Target: RNA pyrophosphohydrolase from Bacillales

Target sequence: MIVIPIQKVYGYITRRKEDKIQVLVFRHSNPAAGVQIPKGTVKDGEETEEAVIREIKEETGLKNFKVETLIAEDFWKNDDGAVHQRFFYDIYVTESLDEWEYQPTGGGEEKGLTFRYFWISSPNETELVRGHGDYLDYIF

Starting binder: MSEIDRRDIEAAREIDGGDWRVRIYYRGGSSLELPYAPSLRQLLLEYISDDPDIVRIQKLEVRR

The two are predicted to dock like this:
């Protein structure tokens, strides 16, 4: 019997500022969580593009963005040994704020936390946790 | 090369008409590209589950 892995979507949210590409990342109030990008589980019956749109709205508060391309797909083994199927999207915004805080509106373990958003300008500027940075080189 | 690595390569060579290439990433930072994987989803799930040194298997686009 084949077990279908949990499907996860990841958003590399990009902007151009002074002709340079920047990617949106966040820290949350638990410092052990590390620097991350928006991510979420694909629901039953949901296409992966629909899922990434939903997760970005829920986790960042951004209202106007464009999903550009699916840039990578893999099977990834987490620290517990569970296998996830991951879908990484390139997402374009014209957001001018350099940082903000947002409380995610989706359910789950992150309800009640605060995310502090900021931009990075290169793939090596900060280390992202749990494989969130695995395809940053495709963006820059 | 481990016995698992050799078996993966041999299985890929014997499978006709693969629509996929994959890159296998190992603990420690090394990676290996396989030429074919026509039953990609099942092979990846069976291999990634059974080899503790594999951390991810990336789908690469293949055209004939």
């Amino acid at each position: 019997m084949i077990v279908i892995p949990i499907q996860k979507v990841y958003g590399y949210i990009t902007r151009r500022k002074e002709d340079k590409i920047q990617v949106l990342v966040f820290r949350h109030s638990n410092p052990a969580a590390g620097v991350q990008i928006p991510k979420g589980t694909v629901k039953d019956g949901e296409e992966t593009e629909e899922a990434v749109i939903r997760e970005i709205k829920e986790e960042t508060g951004l209202k106007n963005f464009k999903v550009e391309t699916l840039i990578a797909e893999d099977f990834w083994k987490n620290d517990d040994g569970a296998v996830h199927q991951r879908f990484f999207y390139d997402i374009y915004v014209t957001e001018s704020l350099d940082e903000w805080e947002y409380q995610p509106t989706g359910g789950g373990e992150e309800k009640g936390l605060t995310f502090r958003y900021f931009w990075i300008s290169s793939p090596n500027e900060t280390e992202l946790v749990r494989g969130h940075g695995d395809y940053l080189d495709y963006i820059f | 090369m481990s016995e698992i690595d050799r078996r993966d390569i041999e299985a890929a060579r014997e499978i006709d008409g693969g629509d996929w290439r994959v890159r296998i990433y190992y603990r420690g930072g090394s990676s290996l590209e396989l030429p074919y994987a026509p039953s990609l989803r099942q092979l990846l799930l069976e291999y990634i589950s059974d080899d503790p040194d594999i951390v991810r298997i990336q789908k690469l686009e293949v055209r004939r």

All structures and outcomes here are computed predictions, and none has been measured.

## Variant 1

Q: In the starting binder, Arg41 has no steady target contact. Arg56 forms salt bridges with target Asp74 and Asp134, rests against Trp76 and hydrogen-bonds to Tyr135, though it lies near the like-charged Arg86. How does R41L/R56D fare?

A: It gives a predicted loss. Binder Leu41 reaches target Phe75, but Asp56 loses the salt bridges and hydrogen bond and puts a negative charge beside target Asp74. These costs probably outweigh the added packing.

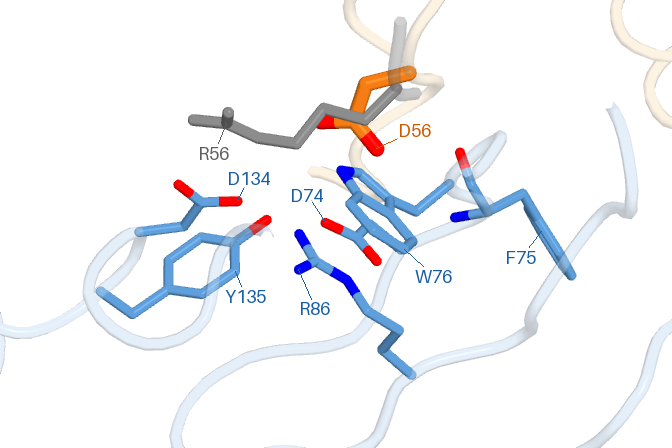
R56D, with the old side chain gray, the new one orange, and target residues including Asp74, Trp76 and Tyr135 blue. Throughout, dashed lines are the polar contacts of just the one model drawn; the text counts only contacts that most of the models share.

## Variant 2

Q: Binder Ile54, in a loop, makes a backbone hydrogen bond to target Lys77, while Arg41, in helix 2, has no steady partner. What does R41E/I54A do?

A: The result is a predicted loss. Binder Glu41 meets target Ile2 and Ala54 keeps the backbone bond, but binder Ile48 leaves target Trp76, and the salt bridge to target Asp74 goes. Alanine may be too small to support the loop.

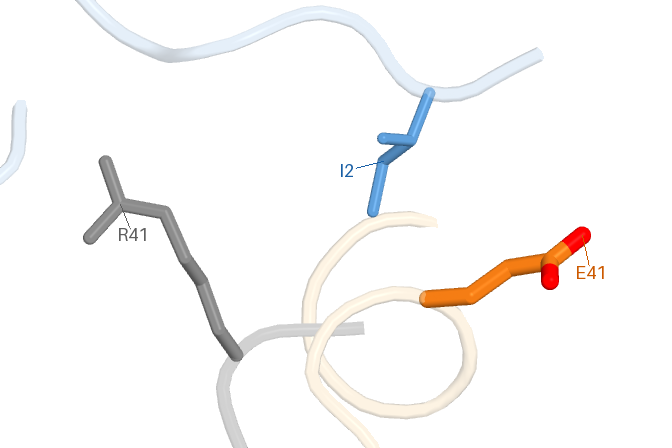
R41E beside target Ile2, with the old binder overlaid on the new pose.

## Variant 3

Q: Binder Ile48, in helix 2, nestles among target Phe75, Trp76, Lys77 and Val83. Binder Arg56, in strand 3, reaches target Asp74, Trp76, Asp134 and Tyr135. What follows from I48H/R56H?

A: A large predicted loss follows, and the binder cannot be placed reliably. Histidine probably replaces neither isoleucine's nonpolar surface nor arginine's reach, though the two effects cannot be separated.

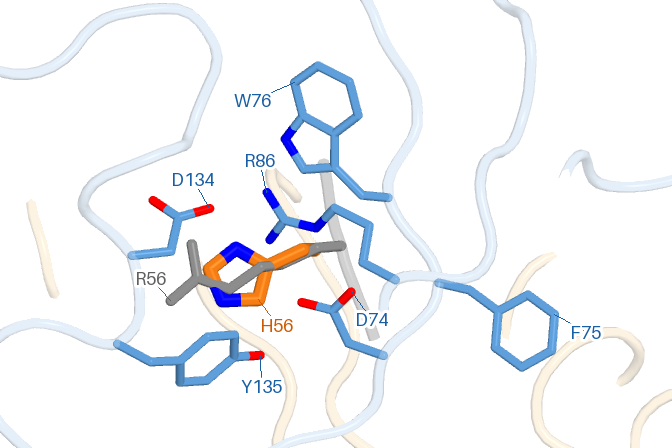
R56H among target Asp74, Trp76, Asp134 and Tyr135.

## Variant 4

Q: Binder Gln58, in strand 3, lies against target Tyr135 and hydrogen-bonds to Tyr138, whereas binder Arg41 has no steady contact. How does R41E/Q58V compare with the running best?

A: The prediction is essentially unchanged. Binder Val58 touches target Asp74 and Tyr135, and binder Glu41 touches target Ile2. The hydrogen bond to Tyr138 and the salt bridge to Asp74 both disappear, so they seem dispensable or offset by new packing. Tolerance of R41E here also points toward I54A as the trouble in variant 2.

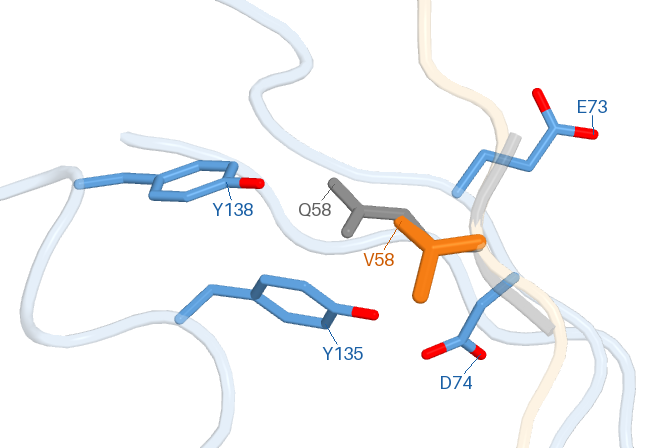
Q58V near target Asp74, Tyr135 and Tyr138.

## Variant 5

Q: Binder Gln42, in helix 2, has no steady partner, while Arg56 engages target Asp74, Trp76, Asp134 and Tyr135. What is the effect of Q42E/R56V?

A: This pair brings a predicted loss. The binder shifts, its Glu42 finds no lasting contact, and its Val56 touches only target Asp74. Valine is probably too short to span the site that arginine covers.

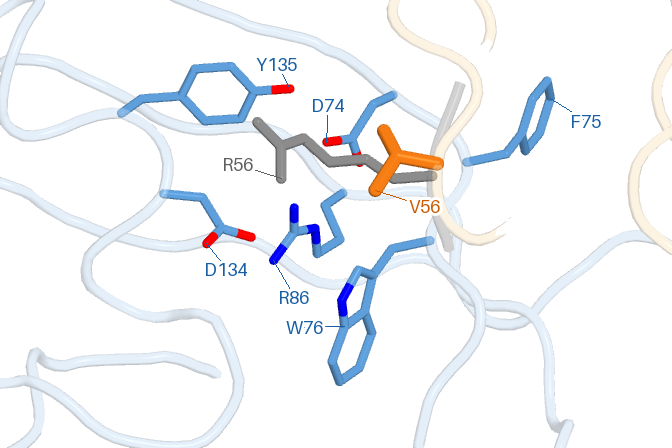
R56V with target Asp74, Trp76, Asp134 and Tyr135.

## Variant 6

Q: Binder Ile54 bonds through its backbone to target Lys77, just ahead of binder Arg56 and its acidic and aromatic partners. What happens with I54P/R56L?

A: The predicted loss is large, and no dependable binding arrangement emerges. Proline restricts the backbone and may distort the loop, while leucine lacks arginine's charge and hydrogen-bonding group. Either could be responsible.

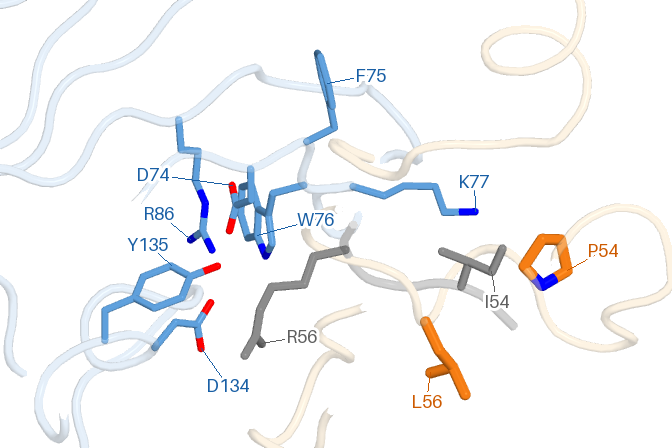
I54P/R56L overlaid on the earlier pose, near target Asp74, Trp76, Lys77 and Tyr135.

## Variant 7

Q: Binder Ile48 covers the patch around target Phe75 and Val83, and binder Ile57, in strand 3, pairs its backbone with that of Phe75. How does I48K/I57Y do?

A: It suffers a large predicted loss. Binder Tyr57 keeps the backbone pairing, but the pose moves and Lys48 only grazes target Val3. Binder Tyr47 now meets target Lys77 and Val83, while the loop's two bonds to Lys77 vanish. A charged lysine probably suits this largely nonpolar patch poorly, although Tyr57's bulk may contribute.

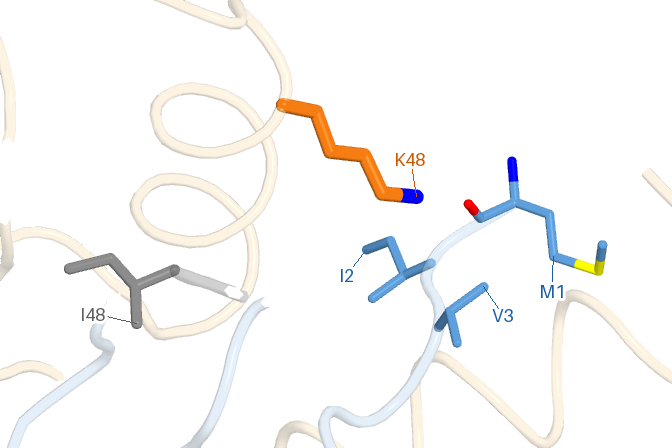
I48K near target Met1, Ile2 and Val3, with the old binder overlaid on the new pose.

## Variant 8

Q: Binder Ile54 and Ile57 make backbone hydrogen bonds to target Lys77 and Phe75, respectively. What comes of I54D/I57L?

A: A large predicted loss results, leaving the binder's position uncertain. Side chains can matter even where the backbone makes the bond: isoleucine's branching near the backbone favors an extended chain, which aspartate and leucine may support less well.

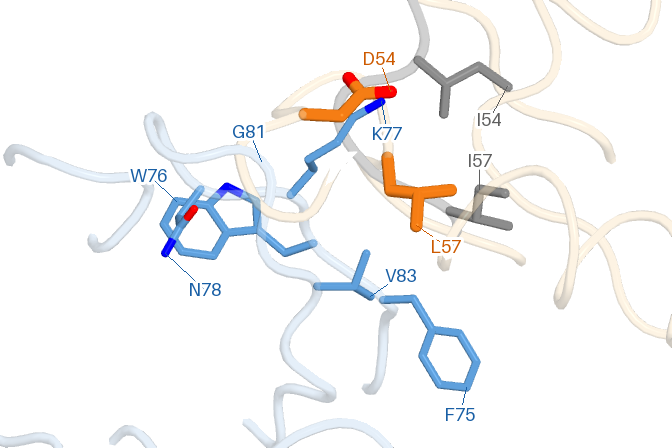
I54D/I57L overlaid on the earlier pose, beside target Phe75, Lys77 and Val83.

## Variant 9

Q: I54T/I57R replaces the same two binder isoleucines, bonded to target Lys77 and Phe75. Where does it land?

A: It lands at a large predicted loss, with no trustworthy pose. Threonine keeps the branching but adds polarity, and arginine brings charge near target Phe75. One or both positions probably need a nonpolar side chain.

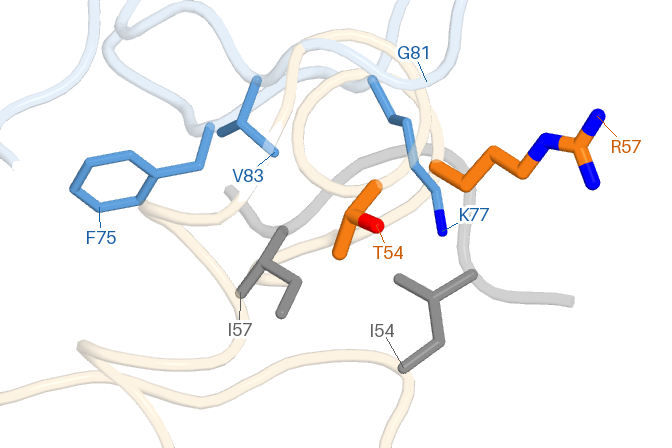
I54T/I57R overlaid on the earlier pose, beside target Phe75, Lys77 and Val83.

## Variant 10

Q: In helix 2, binder Leu44 and Ile48 both touch target Phe75, and Ile48 also meets target Trp76, Lys77 and Val83. What does L44Y/I48W yield?

A: It yields a large predicted loss. Binder Trp48 retains those four neighbors, and Tyr44 reaches target Ile2, Val3 and Val83. However, the binder shifts and its Asp51 and Ile54 lose their bonds to target Lys77. The bigger rings may wedge the loop away.

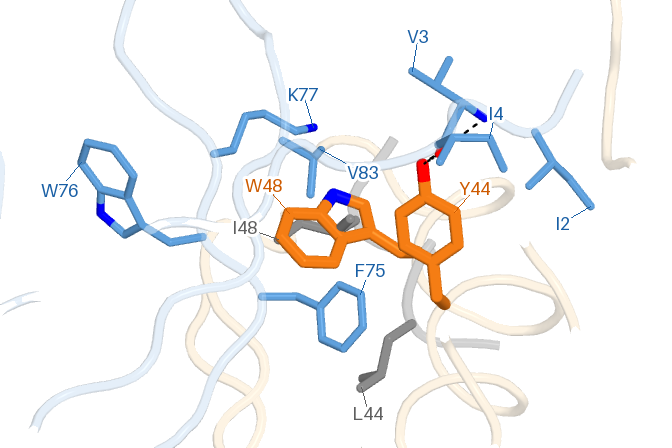
L44Y/I48W among target Ile2, Val3, Phe75, Lys77 and Val83.

## Variant 11

Q: Binder Asp50, in helix 2, has no steady target contact, and Ile54 makes its backbone bond to target Lys77. How does D50T/I54V fare?

A: It gives a large predicted gain and becomes the running best. Binder Thr50 has no steady contact either, and Val54 keeps the bond. Elsewhere, binder Gln42 and Glu46 gain hydrogen bonds to the backbones of target Val3 and Met1, and binder Leu45 settles against Val3. Binder Arg56 gives up its salt bridge to target Asp74 and its packing against Asp134. The pair may act indirectly, seating helix 2 against the target's N-terminus, but neither substitution can be credited alone.

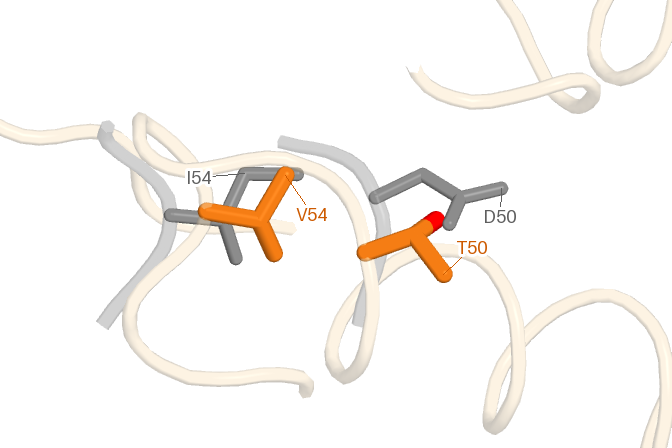
D50T/I54V, with no target residue close enough to be drawn.

## Variant 12

Q: With D50T/I54V carried forward, binder Leu45, in helix 2, contacts target Val3, Pro5 and Phe75, while binder Pro52, in the loop, just brushes target Lys77. What does L45V/P52A do?

A: The outcome is a large predicted loss. Binder Val45 holds no steady contact, the pose moves, and binder Arg41 and Gln42 lose their links to target Gln85, Ile2 and Val3. Valine may be too short for this nonpolar patch, and removing proline may also loosen the loop.

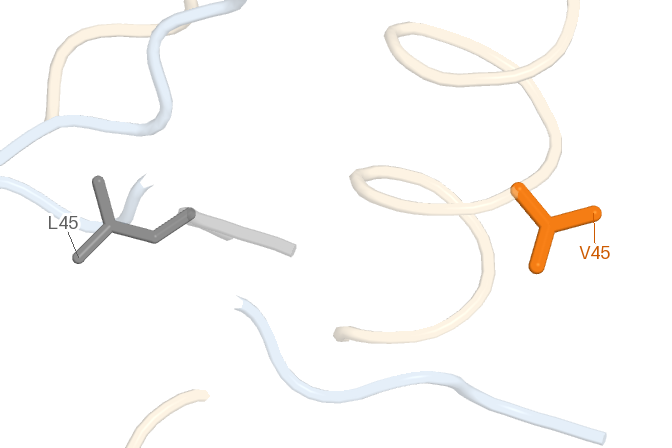
L45V, with the old binder overlaid on the new pose and no target residue near enough to show.

## Variant 13

Q: In the running best, Arg41 hydrogen-bonds to target Gln85, and binder Leu45 sits against target Val3, Pro5 and Phe75. What follows from R41P/L45Y?

A: A predicted loss follows. Binder Tyr45 keeps leucine's partners and adds target Val83, while Pro41 trades the Gln85 bond for contact with Phe75. Binder Glu46 leaves target Met1, and binder Ile57 stops packing against Phe75. The larger ring or the proline may disturb how the helix sits.

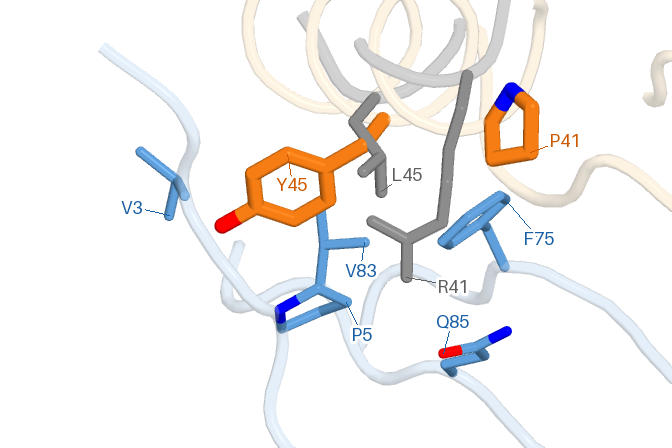
R41P/L45Y near target Val3, Pro5, Phe75, Val83 and Gln85.

## Variant 14

Q: Binder Leu45 touches target Val3, Pro5 and Phe75, and binder Gln58 meets target Tyr135 and Tyr138. How does L45V/Q58F compare?

A: It shows a large predicted loss, with no reliable placement on the target. L45V is shared with variant 12, which casts suspicion on the shorter side chain, although crowding by binder Phe58 cannot be excluded.

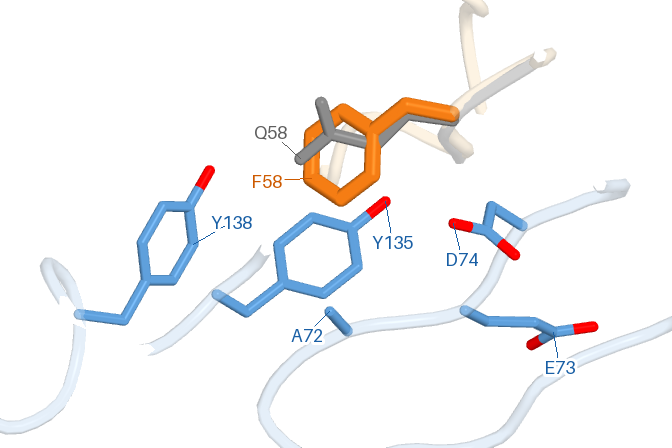
Q58F beside target Glu73, Asp74, Tyr135 and Tyr138.

## Variant 15

Q: Neither binder Asp8, in helix 1, nor Gly28, in a loop, steadily touches the target. What is the effect of D8I/G28D?

A: The pair brings a predicted gain and is carried forward in the running best. Neither new residue makes a lasting target contact, and binder Glu46 loses its hydrogen bond to target Met1. The contacts do not explain the gain, which might arise within the binder's own fold.

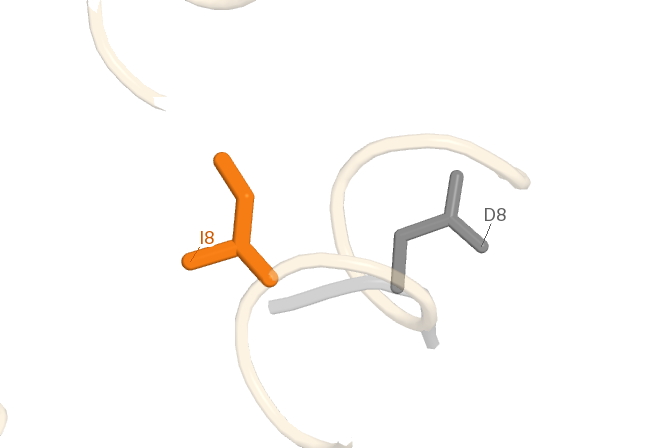
D8I, with no target residue close enough to be drawn.

## Variant 16

Q: In helix 2, binder Gln42 rests on target Ile2 and hydrogen-bonds to the backbone of Val3, while binder Glu46 touches target Met1. What happens with Q42Y/E46Y?

A: The predicted loss is large. Binder Tyr42 has no steady partner, Tyr46 meets target Ile2, and binder Ser49 leaves target Val3. Two bulky rings probably fit the target's N-terminus less well than the flexible polar side chains they replace.

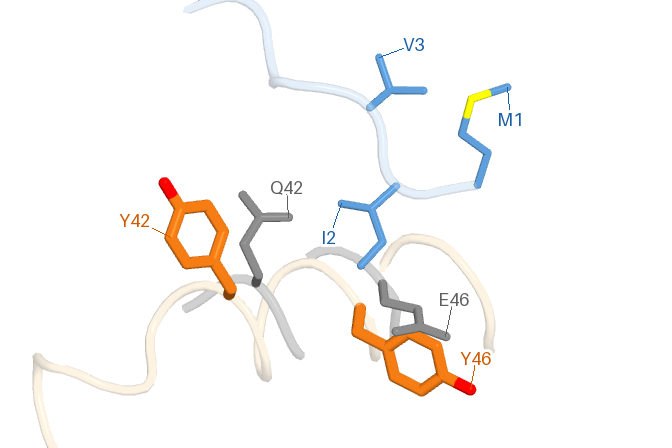
Q42Y/E46Y beside target Met1, Ile2 and Val3.

## What the predictions favor

The overall best is variant 15, which carries D8I/G28D/D50T/I54V. It shows a large predicted gain over the start, and its interface is modelled with confidence.

Final binder: MSEIDRRIIEAAREIDGGDWRVRIYYRDGSSLELPYAPSLRQLLLEYISTDPDVVRIQKLEVRR

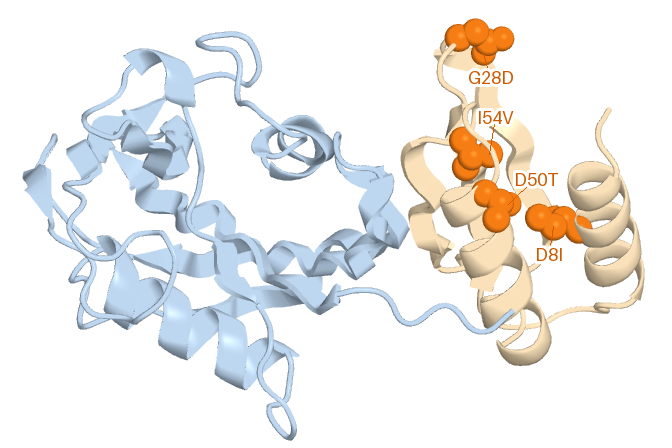
The final complex, with the target pale blue, the binder pale orange and the side chains that differ from the start as orange spheres.

The predictions favor a binder strand whose Val55, Ile57 and Lys59 pair backbone to backbone with target Lys77, Phe75 and Glu73. Branched nonpolar side chains fare best at binder positions 54 and 57, with valine at 54 favored alongside Thr50. Arginine is preferred at binder position 56, probably for its reach to target Trp76 and Tyr135, since the best design lacks its salt bridges. Binder position 58 appears to accept glutamine or valine.

On helix 2, the predictions favor medium-sized aliphatic side chains: Leu45 against target Val3, Pro5 and Phe75, and Ile48 against target Phe75, Trp76, Lys77 and Val83. Flexible polar binder residues flank them, with Arg41 reaching target Gln85, and Gln42 and Glu46 lying along the target's N-terminus.

Because every substitution comes paired with another, the cautions are inferences. In the binder, the predictions disfavor shortening Arg56 or Leu45, putting polar or charged residues at 48, 54 or 57, placing alanine or proline at 54, and crowding the contact face of helix 2 with large aromatic rings.